Target, the bacterial BREX-3 system P-loop-containing protein BrxF: MKLLSTLIKSFNVNMDLLKKITIPIIFCSLEPRLIKLIDECKYQKLSLNLELSKTLLKKEIHNRTQFVTDEVMEIVNSKHGPIFLIDYEMLFDPRYQIDVIKLFCELSRKTQIIVKWCGTFEDNHLIFATPDYSDYHSYNINNYQIICVN

Starting minibinder, 76 residues: QKLFKSRVALGFAKSFLKEAFGDDDDFDFDLDDDEFEDLLSSLVSSSSPVKSLLRELASLFDDDDEDAFKKFLDSQ

The predicted pose of the binder on its target:
């Protein structure tokens, strides 16, 4: 197993990094300066909660859970240029059985992907929800090739 | 007094609030459950098409959250 994640501070993010990424950048915090940089680099905002729901509602209920990853790939591949991924909490649904961070890595192979993390970051873990939620999950960033900005 | 038992359903519902408001980057979703319910109730009460859309989208939640969300919508 080879695994190299990088944890950096927000002040270390610049246009050169955003233009040259080959692995996902996951923002655990996002400030106005970073938002302006992302926009200047022409990252397109993408809400998977909205886009994926549109395609899944067209499918029969029993077909929705098994094709979620394929639908995500199709949505992202249909975009041109770099993607700023937002509002994707539906991917964490336990019924889908998706390793969401691994999916971000797979998407990044064809498209420059940055993500606003929708949960918290603590002790090198990207955390979705809290233990009292049925869909609580924790991702050790050292298991993935990603850049985390905290 | 949580409306949703899963964080997925909460995040999903917030996405549609952002779409309904038309506001983008500045919309703050650090609302507690009561604040979120009040906001959602106001939006749903003011727009029958929004209520119908949200009810259809609830079918994408797991069964428990779908039932809870539909009951919330019906109470509006």
């Amino acid at each position: 197993m080879k695994l190299l994640s990088t944890l950096i501070k927000s002040f270390n993010v610049n246009m050169d990094l955003l233009k040259k990424i080959t692995i996902p950048i996951i923002f655990c915090s996002l400030e106005p300066r970073l938002i302006k940089l992302i926009d200047e680099c022409k990252y397109q905002k993408l809400s998977l909660n909205l886009e994926l729901s549109k395609t899944l509602l067209k499918k029969e209920i029993h077909n929705r859970t098994q094709f979620v990853t394929d639908e995500v790939m199709e949505i992202v591949n249909s975009k041109h240029g770099p993607i700023f991924l937002i509002d994707y909490e539906m991917l964490f649904d336990p019924r889908y059985q998706i390793d969401v961070i691994k999916l971000f890595c797979e998407l990044s192979r064809k498209t420059q992907i940055i993500v606003k993390w929708c949960g918290t970051f603590e002790d090198n873990h990207l955390i979705f929800a809290t233990p009292d939620y049925s869909d609580y999950h924790s991702y050790n960033i050292n298991n993935y090739q990603i850049i985390c900005v905290n | 007094q949580k409306l949703f038992k899963s964080r997925v359903a909460l995040g999903f519902a917030k996405s549609f609030l952002k779409e309904a408001f038309g506001d983008d980057d500045d919309f703050d979703f650090d609302l507690d459950d009561d604040e979120f319910e009040d906001l959602l109730s106001s939006l749903v009460s003011s727009s029958s098409p929004v209520k119908s859309l949200l009810r259809e989208l609830a079918s994408l939640f797991d069964d428990d959250d779908e039932d809870a969300f539909k009951k919330f919508l019906d109470s509006q």

The site on BrxF combines a helical surface, including N49, L50, S53, L57, R64 and M90, with a strand and loop running from F128 to D135. The binder's opening loop and first helix lie along that stretch and continue across target M90, N49 and L50, while its third helix meets target L57 and R64.

All structures and outcomes here come from computation, and none has been measured in the lab. Each design is compared with the reference, the best binder so far.

## Design 1: K2R + F61L

Problem: Binder K2, in the opening loop, forms a salt bridge with target D132 and rests on Y133. Binder F61, in a later loop, grazes target R95. Will K2R + F61L let the binder engage the target more strongly?

Solution: Yes, more strongly by prediction, and this becomes the reference. R2 keeps the lysine's contacts and adds a hydrogen bond to the target D132 backbone, while L61 stays peripheral. Arginine's extra donors may explain the gain, though neither edit is tested alone.

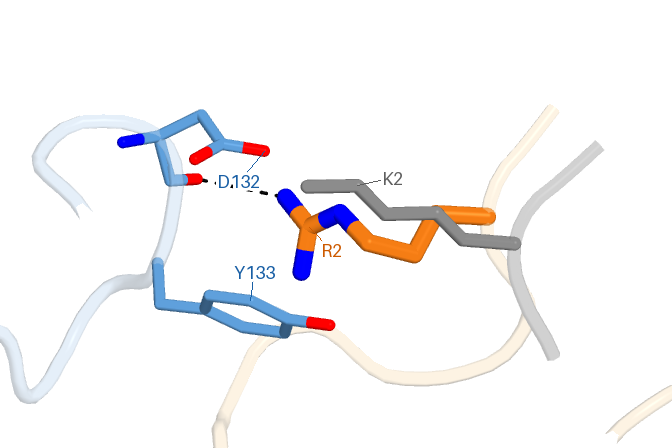
K2R beside target D132 and Y133, with the old side chain gray, the new one orange and target residues blue. In every panel, a dashed line is a polar contact in that particular model; the discussion ignores those that don't recur across predictions.

## Design 2: K5Q + R7K + E19A

Problem: Binder K5 makes backbone hydrogen bonds with target S134. In helix 1, R7 lies against target F128, A129 and Y133, its backbone bonding to D135, and binder E19 touches target L50. Claim: the K5Q + R7K + E19A variant and the reference bind about equally. True or false?

Solution: True, about equally in the model, so the reference stays. These contacts all survive, and binder S6 settles against target D135. Backbone bonds and general packing probably depend little on these particular side chains.

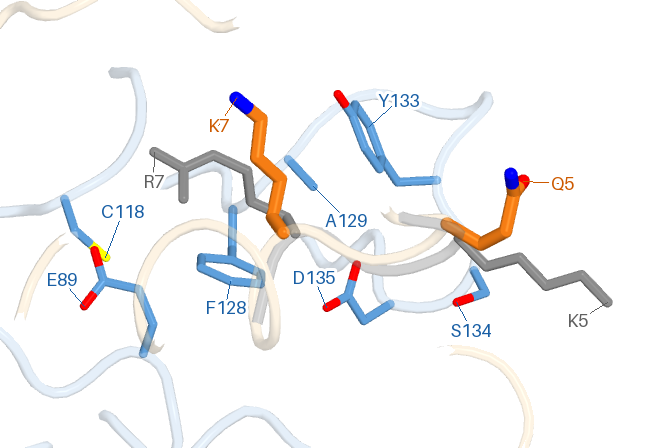
R7K and K5Q near target F128, Y133, S134 and D135.

## Design 3: S6V + R7Q

Problem: Binder S6, just before helix 1, brushes target Y133, S134 and D135, while its neighbor R7 covers target F128, A129 and Y133. Could S6V + R7Q cost the binder some of its grip?

Solution: Yes, the predicted grip loosens sharply, and both edits are dropped. The binder cannot be placed reliably, so contacts cannot show which edit is responsible.

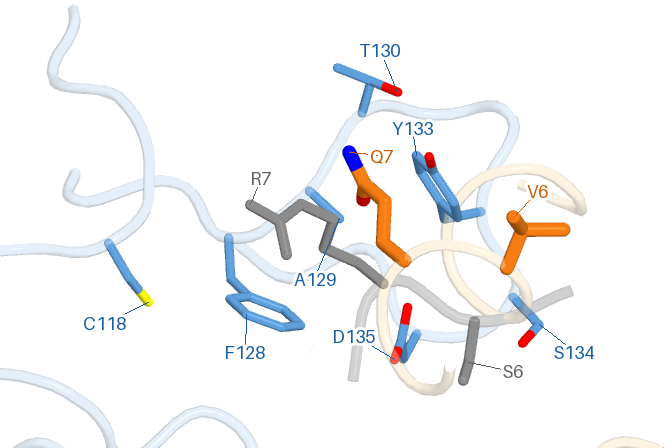
R7Q and S6V overlaid on the reference pose, near target F128, Y133 and D135.

## Design 4: R7K + K18Y

Problem: Binder R7 sits against target F128, A129 and Y133, and farther along helix 1, K18 only just reaches target D87. Will R7K + K18Y strengthen the binder's hold?

Solution: No, the computed hold is about as strong, and the reference stands. K7 keeps arginine's contacts, plausibly because both have long aliphatic stems. Y18 finds no lasting partner.

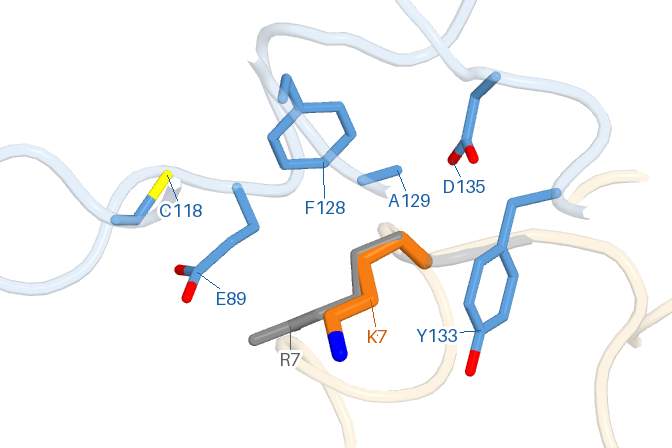
R7K beside target F128, A129, Y133 and D135.

## Design 5: S15L

Problem: Binder S15, in helix 1, hydrogen-bonds to target N49 and touches D87. Claim: the S15L variant and the reference bind about equally. True or false?

Solution: False; the variant is predicted to bind worse and is set aside. Leucine touches target N49 and L50, but the hydrogen bond disappears, and binder F16 loses contact with target L50 and S53. Both the missing hydroxyl and the added bulk may matter.

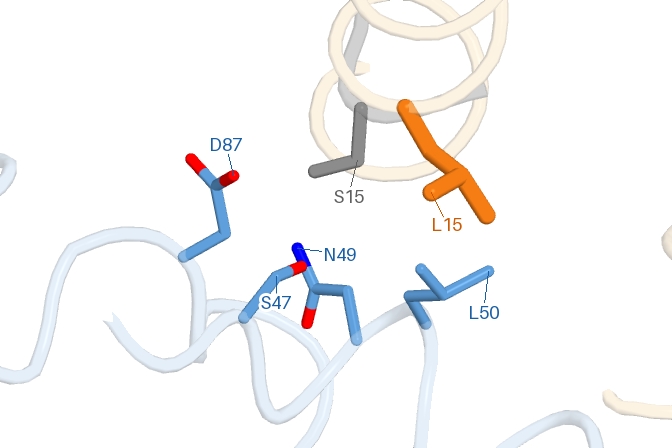
S15L among target S47, N49, L50 and D87.

## Design 6: R2H

Problem: Binder R2 holds target D132 through a salt bridge and a hydrogen bond, and leans on Y133. Could R2H loosen the grip?

Solution: No, the modelled grip stays about as before, and the reference keeps R2. Histidine gives up the salt bridge but hydrogen-bonds to target D132 and Y133 and still rests on the tyrosine, which may compensate.

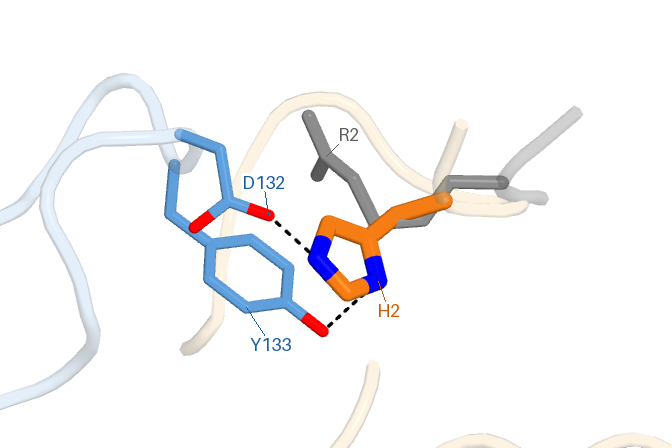
R2H next to target D132 and Y133.

## Design 7: S6V

Problem: Binder loop residue S6 makes only glancing contact with target Y133, S134 and D135. Will S6V alone let the binder engage more strongly?

Solution: No, far less strongly by prediction, with no dependable binding arrangement. Serine stays, and this edit alone could account for Design 3. The sparse contacts do not explain the loss; perhaps branched valine disfavors the backbone shape needed to enter helix 1.

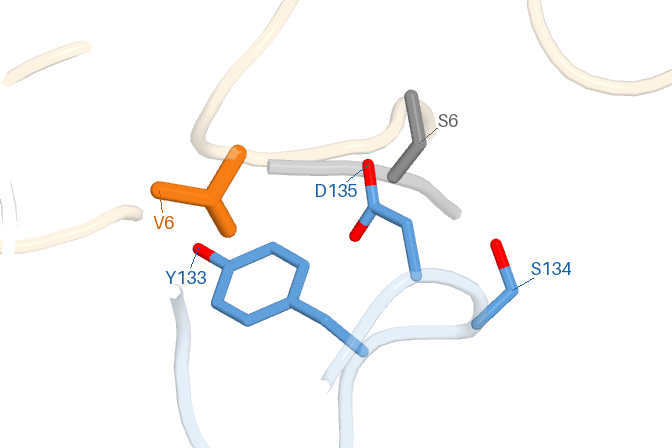
S6V overlaid on the reference pose beside target Y133, S134 and D135.

## Design 8: L60F

Problem: Binder L60, in helix 3, nestles among target S53, L56, L57 and R64, and its backbone hydrogen-bonds to R95. Claim: the L60F variant and the reference bind about equally. True or false?

Solution: False; computed binding is worse, so leucine remains. Phenylalanine keeps target S53, L56 and L57 but loses R64 and the R95 bond, although binder F12 gains contact with target N49. The rigid ring probably fits this spot less well.

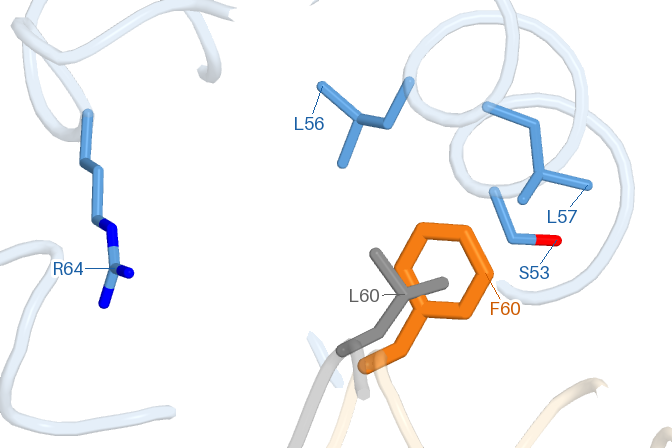
L60F among target S53, L56, L57 and R64.

## Design 9: R7M + L60K

Problem: Binder R7 covers target F128, A129 and Y133, while binder L60 occupies the patch around target L56 and L57. Could R7M + L60K cost some grip?

Solution: Yes, the predicted grip loosens greatly, leaving no trustworthy pose, and neither edit is kept. Putting a charge against two leucines is a plausible cause, but the methionine may also contribute.

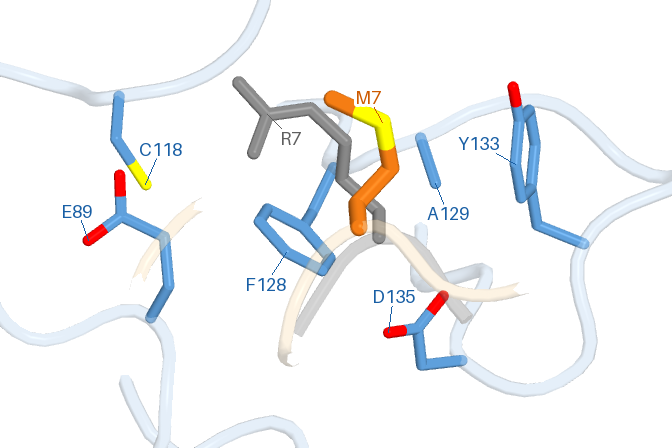
R7M near target E89, F128, Y133 and D135.

## Design 10: G11K + F12S

Problem: Midway along helix 1, binder G11 skims target N49 and E89, and binder F12 rests on target M90. Will G11K + F12S make the binder engage more strongly?

Solution: No, much less strongly in the model, and the pair is discarded. With the binder's placement uncertain, any reason is a guess: lysine may need room that glycine does not, and serine offers methionine little hydrophobic surface.

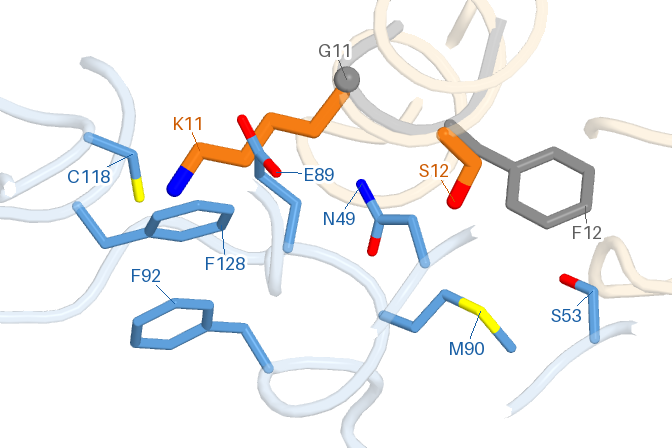
F12S and G11K overlaid on the reference pose near target N49, E89 and M90.

## Design 11: R2W + L60N

Problem: Binder R2 pairs with target D132, and binder L60 fits against target S53, L56, L57 and R64. Claim: the R2W + L60N variant and the reference bind about equally. True or false?

Solution: False; the variant is expected to bind worse and is not kept. W2 has no stable contact. N60 hydrogen-bonds to target R64 and the S53 backbone and keeps the R95 bond, but loses leucine's packing. Binder L57 gains a contact with target S53, while binder S15 and F16 lose some packing. The new polar bonds apparently cannot repay the combined losses.

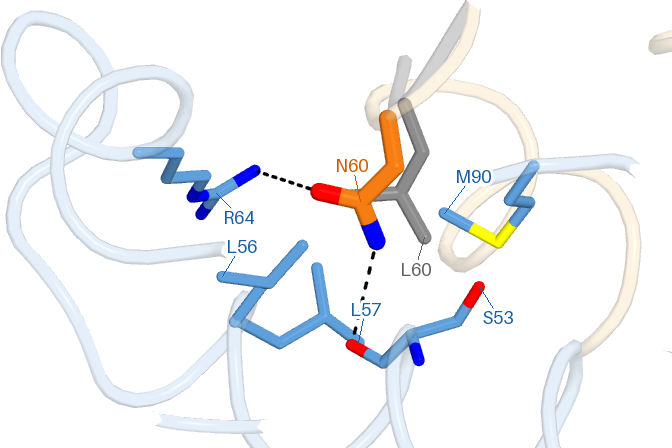
L60N among target S53, L56, L57 and R64.

## Design 12: F12I

Problem: The aromatic ring of binder F12 lies against target M90. Could F12I cost the binder some of its grip?

Solution: No, the predicted grip tightens, and I12 joins the reference. Isoleucine touches the same methionine, so the contacts do not explain the gain. A smaller aliphatic side chain may simply let helix 1 sit more comfortably.

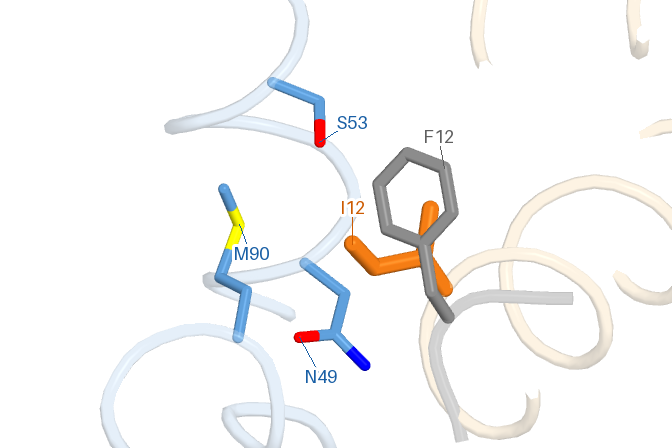
F12I beside target N49, S53 and M90.

## Design 13: S6Y + S15F

Problem: Binder S6 lightly touches the target loop around S134, and binder S15 hydrogen-bonds to target N49 and contacts L50. Will S6Y + S15F strengthen the engagement?

Solution: No, computed engagement is far weaker, with no reliable pose, so both serines stay. Each position has already fared worse with a larger hydrophobic residue, suggesting that either ring could be at fault.

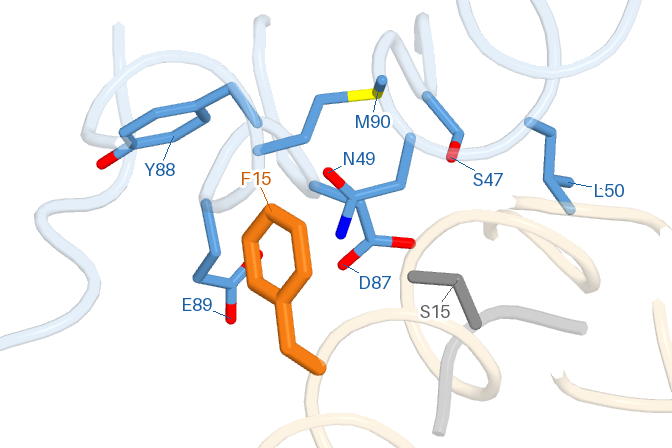
S15F overlaid on the reference pose near target N49, L50 and D87.

## Design 14: V8A + I12L

Problem: Binder V8, early in helix 1, contacts target E89, M90, F92 and F128, and its backbone bonds to D135. Binder I12 touches target M90. Claim: the V8A + I12L variant and the reference bind about equally. True or false?

Solution: False; the variant is predicted to bind better and becomes the reference. A8 sheds valine's packing but keeps the backbone bond, while L12 reaches target N49 as well as M90. Both edits replace beta-branched residues with better helix formers, which may help, but their shares cannot be separated.

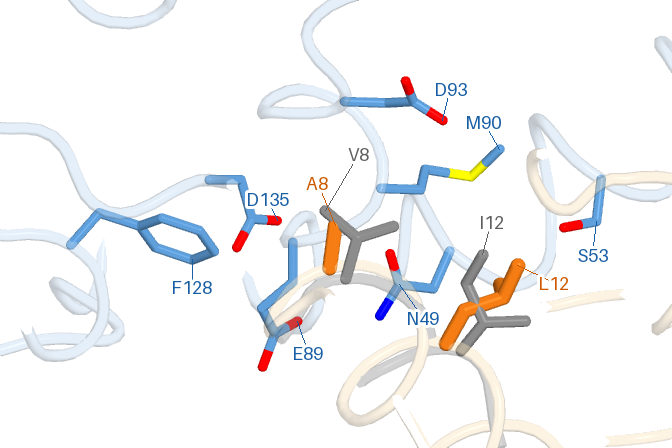
V8A and I12L near target N49, M90, F128 and D135.

## Design 15: S59T

Problem: Binder S59, in helix 3, hydrogen-bonds to target R64 through both side chain and backbone. Could S59T weaken the grip?

Solution: No, the modelled grip is essentially unchanged, and S59 stays. Threonine makes the same bonds, presumably because it also carries a hydroxyl and its extra methyl has room.

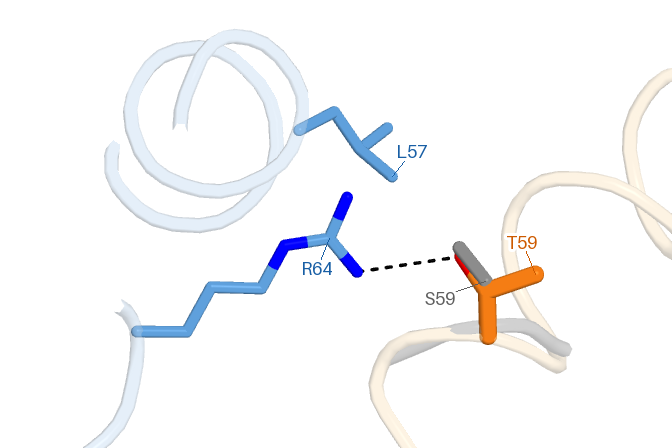
S59T beside target L57 and R64.

## Design 16: L12Y + S15A + F16L

Problem: Along helix 1, L12 touches target N49 and M90, binder S15 hydrogen-bonds to target N49, and binder F16 covers target L50 and S53. Will L12Y + S15A + F16L let the binder engage more strongly?

Solution: No, far less strongly by prediction, and none is kept. Y12 retains target M90 and hydrogen-bonds to Y96, but A15 loses the bond to target N49 and L16 hardly reaches target S53. Binder S59 also loses its backbone bond to target R64, while binder L57 meets target L57. Together the edits may shift how both helices sit.

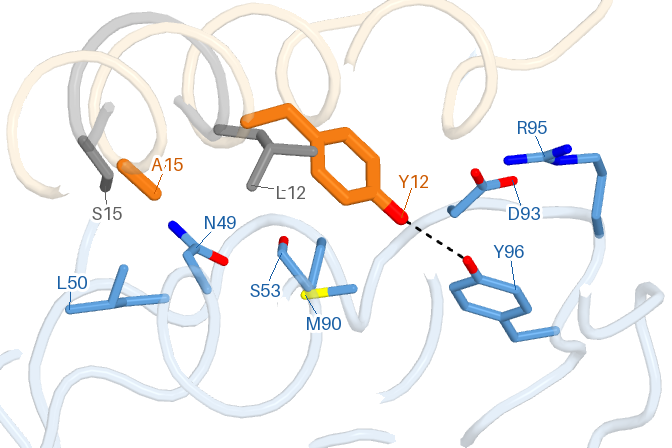
L12Y and S15A near target N49, L50, M90 and Y96.

## Design 17: L10D + S15T + E19K

Problem: In helix 1, L10 grazes target Y133, S15 bonds to target N49 and touches L50, and binder E19 also touches target L50. Claim: the L10D + S15T + E19K variant and the reference bind about equally. True or false?

Solution: False; computed binding is better, and all three edits carry forward. T15 keeps serine's contacts and adds target D87, K19 still touches target L50, and D10 has no steady partner. Threonine may help by adding packing while preserving the hydroxyl, though the charge changes could also matter.

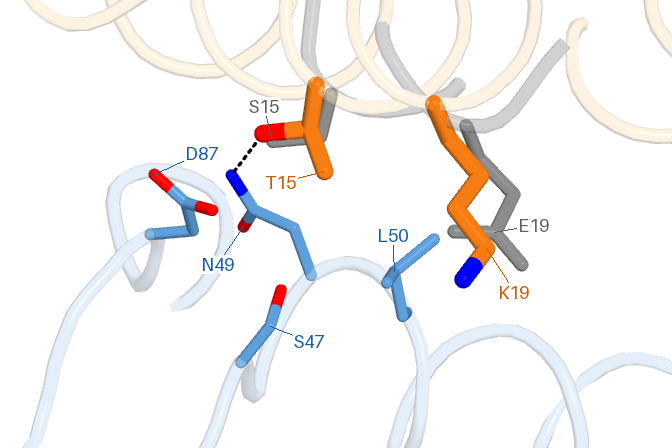
S15T and E19K beside target S47, N49, L50 and D87.

## Design 18: R2Y + K5Y + G11H

Problem: Binder R2 forms a salt bridge with target D132, while the backbones of binder K5 and G11 bond to target S134 and N49, respectively. Could R2Y + K5Y + G11H cost some grip?

Solution: Yes, the predicted grip loosens drastically, no convincing pose remains, and the reference stands. Crowding at position 11 would also fit Design 10, but neither design isolates that position.

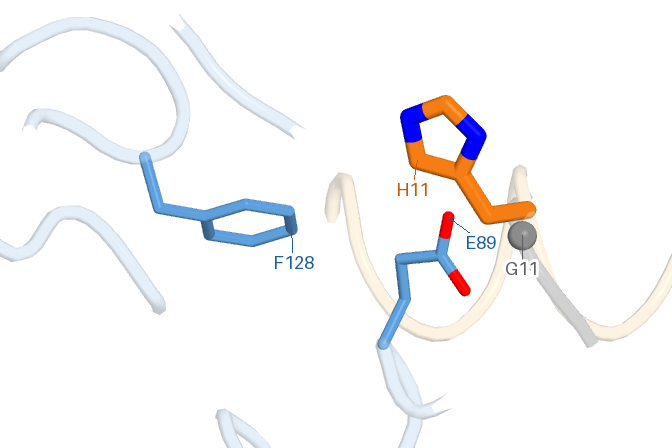
G11H near target E89 and F128.

## What BrxF wants from a binder

Design 17 is the best overall, with a confidently modelled interface and far better predicted binding than the start. It carries K2R + V8A + L10D + F12L + S15T + E19K + F61L.

Final sequence: QRLFKSRAADGLAKTFLKKAFGDDDDFDFDLDDDEFEDLLSSLVSSSSPVKSLLRELASLLDDDDEDAFKKFLDSQ

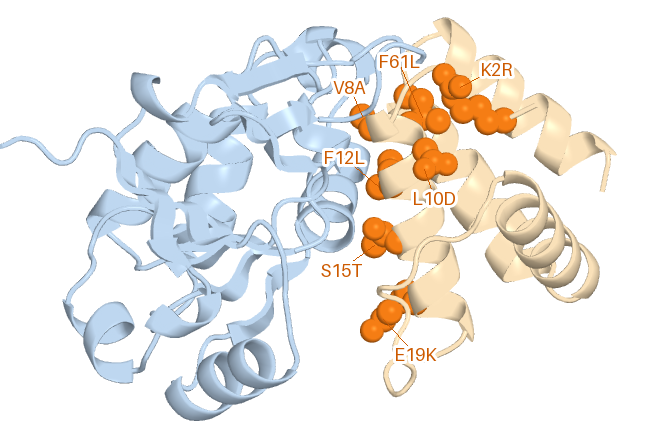
The final complex, with the target pale blue, the binder pale orange and side chains that differ from the start as orange spheres.

Along the target's loop, the predictions favor a hydrogen-bonding residue at binder position 2, arginine or histidine, facing target D132. Binder positions 5, 7 and 8 supply backbone bonds to target S134 and D135. Arginine and lysine both suit position 7, and the final R7 also forms a salt bridge with target E89. Serine is favored at 6 despite its light contacts.

In helix 1, the favored pattern is alanine at 8, glycine at 11, a medium aliphatic residue at 12 near target M90 and N49, a small hydroxyl side chain at 15 for target N49, and phenylalanine at 16 over target L50 and S53. The evidence for 8, 11 and 16 comes only from combined edits. In helix 3, serine or threonine at 59 bonds to target R64, and leucine at 60 fits the patch around target L56 and L57.

The predictions argue most directly against valine at 6, leucine at 15 and phenylalanine at 60. More tentatively, they discourage bulk at 11 and polar replacements at 12 or 60.